# Refining a nanobody against a DUF6398 protein

The target is a DUF6398 domain-containing protein from Bacillales.

Target sequence: MKDPKMLEKKEQLLQLVRGFCQEYLDEDYGQLSCKMVEKLGRKRTVPFMSGKLEIWAAGIIHAIGTINFLFDKSFEPYVSVHDICEYYGAAQSTTSQKSKLLRDMFKMGHFGGEFATQVSEQNNPFNKLISVNGIIVSDDFFEK

Starting nanobody, numbered sequentially rather than by an antibody scheme: EVQLVESGGGLVQAGGSLRLSCVASGITLSDRSNAWYRQPPGNERDWVATIGSDFTIYADSVKGRFTVSRDNAKNTLYLQMNSLEPEDTATYYCWDFRNRIWGQGTLVTVSS

All structures and binding outcomes here are predictions, untested by experiment.

## The CDR loops and the target's aromatic patch

Round 1 combines S53Y and F97I, which probably leave the binder holding the target far less tightly in the model. Binder Ser53 only grazes target Phe71, whereas Phe97 in CDR3 nestles among target Phe69, Phe75 and Phe111. The variant cannot be placed reliably, so the lost aromatic packing is only a plausible cause. The starting design remains the running best.

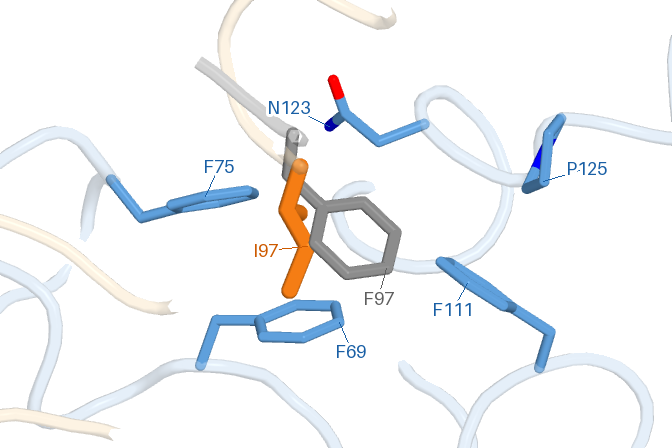
F97I is shown near target Phe69, Phe75 and Phe111, with the old side chain gray, the new one orange and target residues blue. Throughout, dashed lines are the polar contacts of just the one model drawn; the description keeps to bonds found in a majority of the models.

In round 2, R32Y, S53N and I57L seem to help predicted binding. In CDR1, Arg32 only brushes target Asp72, while Tyr32 rests against target Ser74. In CDR2, Leu57 keeps isoleucine's contacts with target Ile67 and His110 and adds Thr66, and Asn53 has no stable partner. Fuller packing may explain the gain, and all three mutations enter the running best.

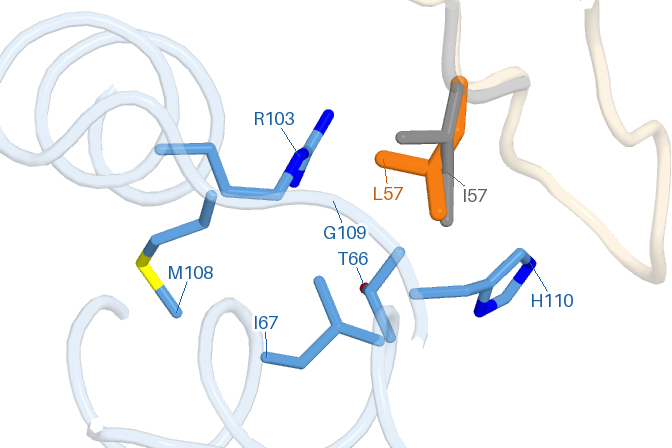
I57L is shown beside target Thr66, Ile67 and His110.

Round 3 tries L57F, F97V and R98H, which according to the prediction make the binder far worse at holding the target. Binder Phe57 reaches more of the surface, and His98 keeps arginine's contact with target Ser74. However, Val97 loses target Phe111 and Asn123, and binder Arg100 loses its hydrogen bond to the backbone of target Asn124. Valine may be too small to fill the aromatic patch.

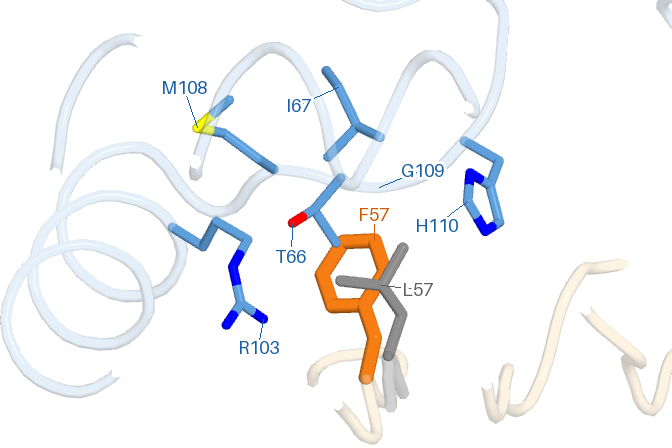
L57F appears with target Thr66, Ile67, Arg103 and His110.

Round 4 pairs S33R with F97W, and the binder is expected to bind much less tightly. Binder Ser33 lies against target Phe69 and hydrogen-bonds to target Asp72 through both backbone and side chain. No dependable pose emerges, but since binder Phe97 also meets Phe69, two larger residues could crowd this spot.

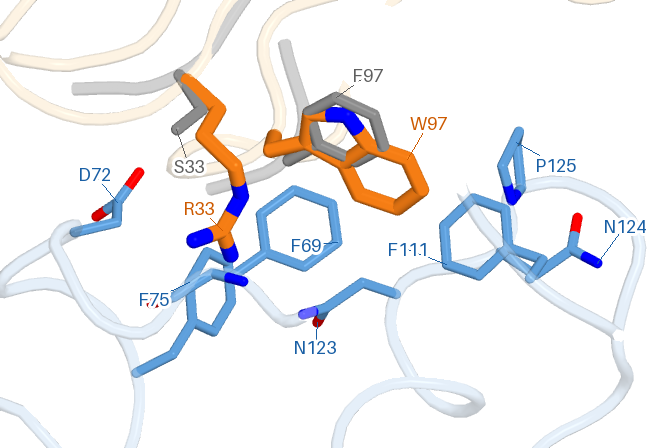
S33R and F97W are laid onto the earlier design's pose, near target Phe69, Asp72 and Phe111.

In round 5, Y32F and T50V seem to hurt predicted binding badly. Each removes a hydroxyl, from the ring beside target Ser74 and from the CDR2 threonine that hydrogen-bonds to target His110. Losing that bond is a reasonable suspect, although the variant's placement is too uncertain to confirm it.

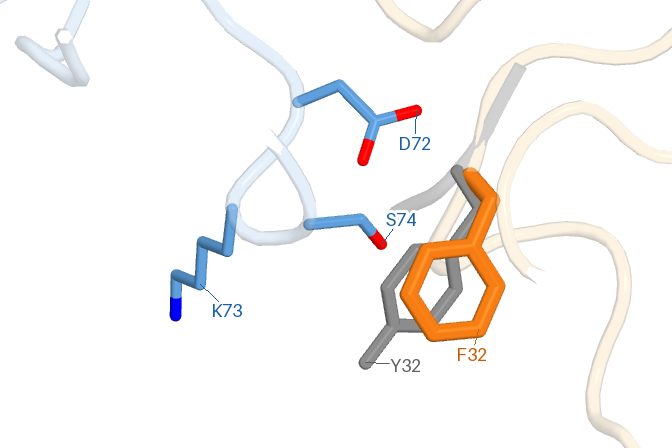
Y32F is shown with target Asp72, Lys73 and Ser74.

Round 6 introduces Y32H and S33H, predicted to make the binder far worse at holding the target. Binder His33 still meets target Phe69 and bonds to Asp72, but lacks serine's backbone hydrogen bond. Binder His32 gives up target Ser74, and Arg100 again loses its bond to target Asn124. CDR1 apparently fits less well with two histidines.

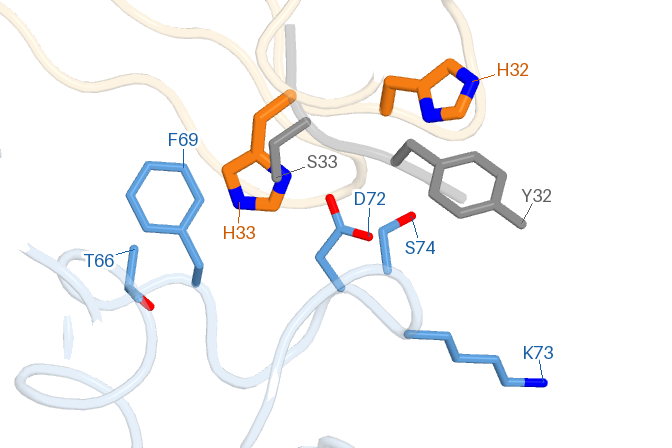
Y32H and S33H appear near target Phe69, Asp72 and Ser74.

## CDR2 and the surface around target Phe71 and His110

Round 7 brings S30G and G52I, which probably tighten binding as modelled. Neither residue at binder position 30 makes lasting contact. Nor does Gly52, but Ile52 reaches target Phe69, and nearby binder Phe55 gains target His62 and Val81. The new hydrophobic side chain plausibly fills a gap. Both mutations join the running best.

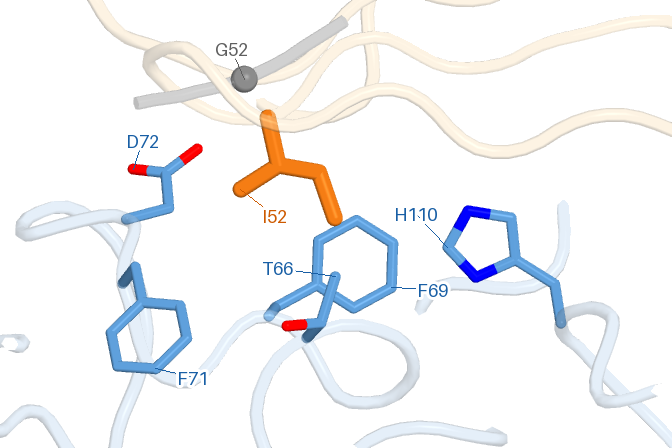
G52I is shown among target Phe69, Phe71 and Asp72.

In round 8, T50I and L57I seem to do considerable harm to predicted binding. Binder Ile50 touches target Phe111 but forfeits threonine's hydrogen bond and packing with His110. Binder Ile57 loses leucine's hold on target Thr66, Ile67 and His110. New hydrophobic contact apparently cannot replace the grip around this histidine.

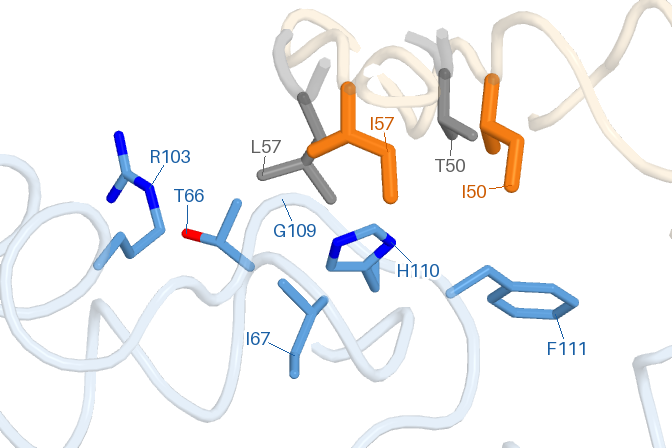
T50I and L57I appear with target Ile67, His110 and Phe111.

Round 9 restores two starting residues through Y32R and L57I, and the predicted hold is far worse. This time Ile57 keeps leucine's partners, while Arg32 loses tyrosine's packing against target Asp72 and Ser74, and binder Phe97 loses target Phe75. This points toward position 32 without isolating it.

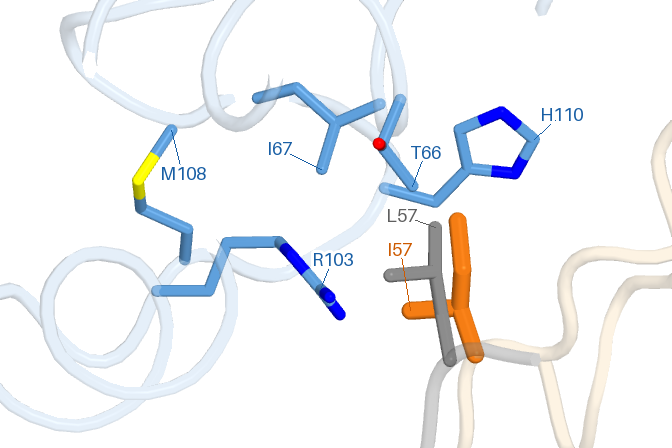
L57I is shown beside target Thr66, Ile67 and His110.

Round 10 combines L57S and R100Y, expected to leave binding much looser. Serine offers little of the nonpolar surface that Leu57 presents to target Ile67. In CDR3, tyrosine is unlikely to reproduce Arg100's hydrogen bonds to the backbone of target Gln122 and Asn124. Both explanations are tentative, as the model finds no convincing pose.

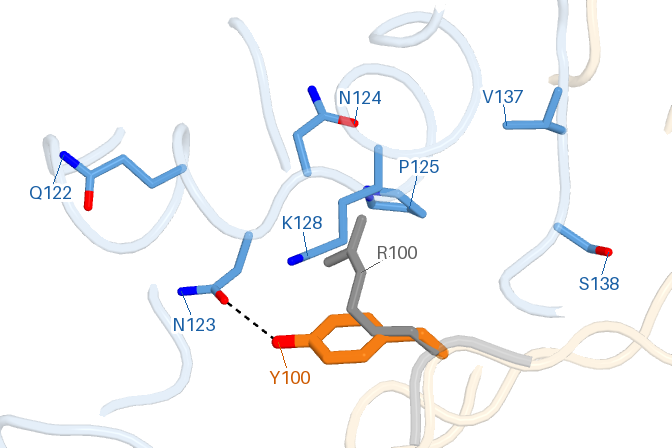
R100Y appears near target Gln122, Asn123 and Asn124.

In round 11, Y32R, F55V and L57K seem to hurt greatly in the prediction. The binder shifts, and Arg32 bonds to target Phe71 and Asp72. Yet Val55 and Lys57 keep almost none of their predecessors' packing, and binder Thr50 lets go of target His110. A charge in leucine's largely nonpolar site may dislodge CDR2.

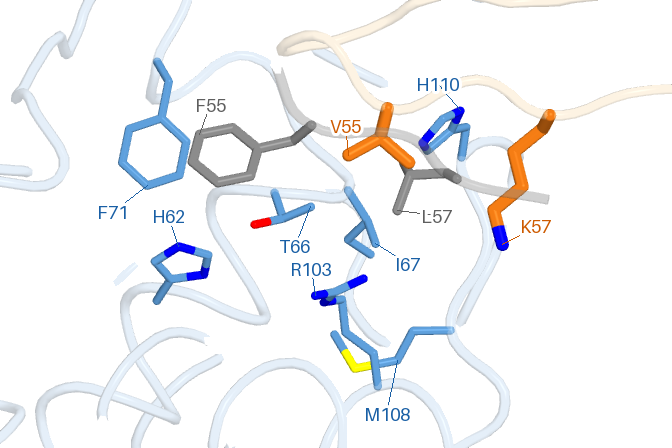
F55V and L57K are shown with target His62, Thr66, Ile67 and Phe71.

Round 12 pairs D54E with F55V, which according to the prediction make the binder better at holding the target. Neither acid at binder position 54 has a steady partner. Val55 keeps target His62, Thr66 and Phe71 but drops Val81, while binder Ile52 gains target Phe71 and Asp72, and binder Asn53 also meets Phe71. The smaller side chain may let the loop settle closer. Both mutations enter the running best, suggesting that valine alone does not explain round 11.

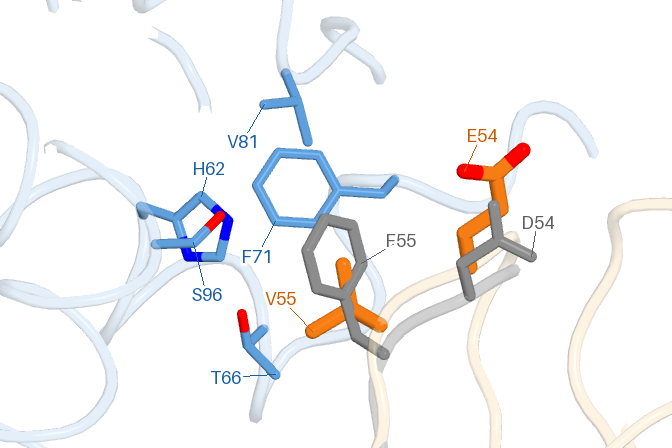
D54E and F55V appear near target His62, Thr66, Phe71 and Val81.

Round 13 tries T50H and I52V, which probably loosen modelled binding a great deal. Binder His50 still hydrogen-bonds to target His110 and now touches Phe69, which the shorter Val52 releases. Binder Trp47, Asn53 and Phe97 lose target Gly109, Phe71 and Asn123, respectively. Size may therefore matter at position 50 as well as hydrogen bonding.

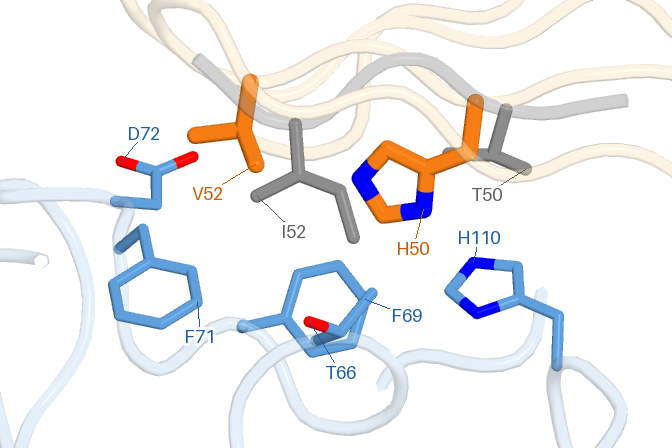
T50H and I52V are shown with target Phe69, Phe71 and His110.

## The target loops around Ser74 and Pro125

In round 14, Y32R and W95V seem to damage predicted binding severely. Binder Arg32 only skims tyrosine's partners, target Asp72 and Ser74. In CDR3, Val95 still meets target Pro125, but the binder shifts, its Tyr37 leaves that proline, and its Lys63 approaches the like-charged target Lys100. Tryptophan's broad ring may help set the binder's orientation.

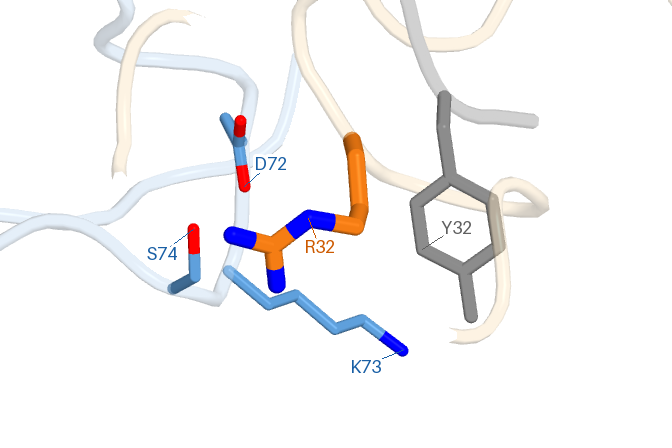
Y32R appears beside target Asp72, Lys73 and Ser74.

Round 15 combines Y32R and N53E, predicted to make the binder worse at holding the target. Arg32 again loses tyrosine's packing, and Glu53 gives up the close contact and hydrogen bond that Asn53 now makes with target Phe71. That bond is to the target backbone, where an amide is a more versatile partner than a carboxylate, so both mutations may contribute.

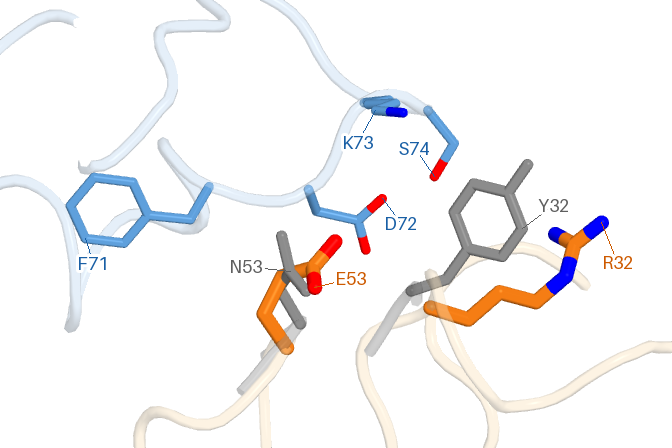
Y32R and N53E are shown near target Phe71, Asp72 and Ser74.

Round 16 introduces L57T, W95I and R98H, and binding is expected to be far weaker. Binder Thr57 trades leucine's partners, now target Ile67, Gly109 and His110, for target Arg103. Binder Ile95 retains target Pro125, and His98 adds a hydrogen bond to target Ser74. The pose nevertheless moves, separating binder Tyr32 from Ser74 and Tyr37 from Pro125, perhaps because positions 57 and 95 have lost bulk.

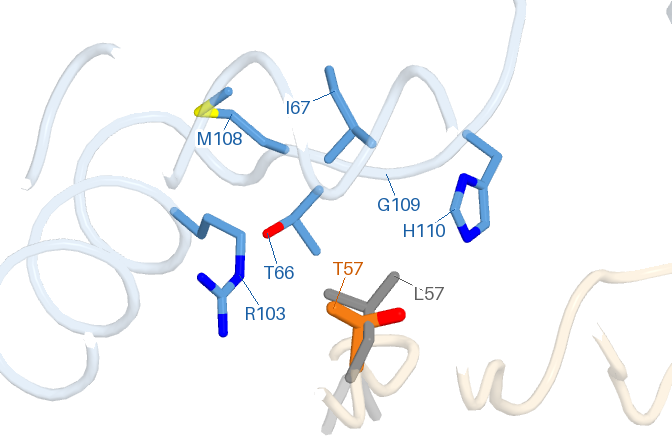
L57T appears with target Ile67, Arg103 and His110.

## The whole interface

The overall best is the round 12 design, predicted to bind far better than the start. It carries S30G, R32Y, G52I, S53N, D54E, F55V and I57L.

Final sequence: EVQLVESGGGLVQAGGSLRLSCVASGITLGDYSNAWYRQPPGNERDWVATIINEVTLYADSVKGRFTVSRDNAKNTLYLQMNSLEPEDTATYYCWDFRNRIWGQGTLVTVSS

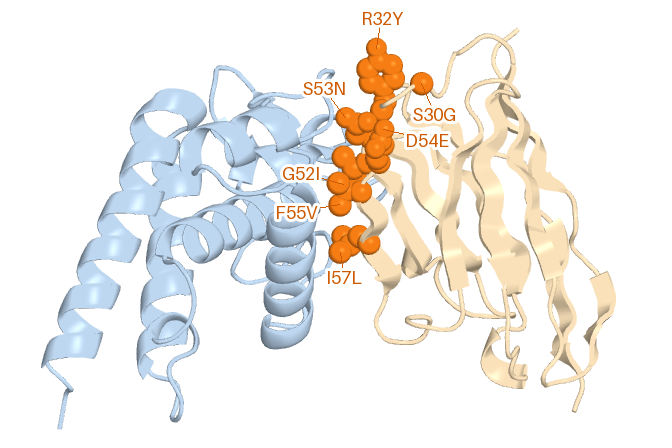
The final complex shows the target in pale blue and the binder in pale orange, with side chains that differ from the start as orange spheres.

Because mutations are always tested together, preferences at single positions are inferences. The predictions favor hydrophobic packing on the target's phenylalanines from binder Phe97 and Ile52, with valine sufficient at 55 and leucine preferred at 57. They also favor keeping binder Trp95, which surrounds target Pro125 together with framework Tyr37 and Trp102.

Around this core, the favored binder residues are polar: Tyr32 against target Asp72 and Ser74, small hydroxyl-bearing Ser33 and Thr50 for target Asp72 and His110, and Asn53 and Arg100 for the target backbone. Binder positions 30 and 54 make no steady contact in the final design.

The predictions disfavor combinations that enlarge binder positions 33 or 50, shrink 95, replace Phe97, return arginine to 32, or put a polar or charged residue at 57. In these models, a new contact is most useful when the surrounding packing and hydrogen bonds survive.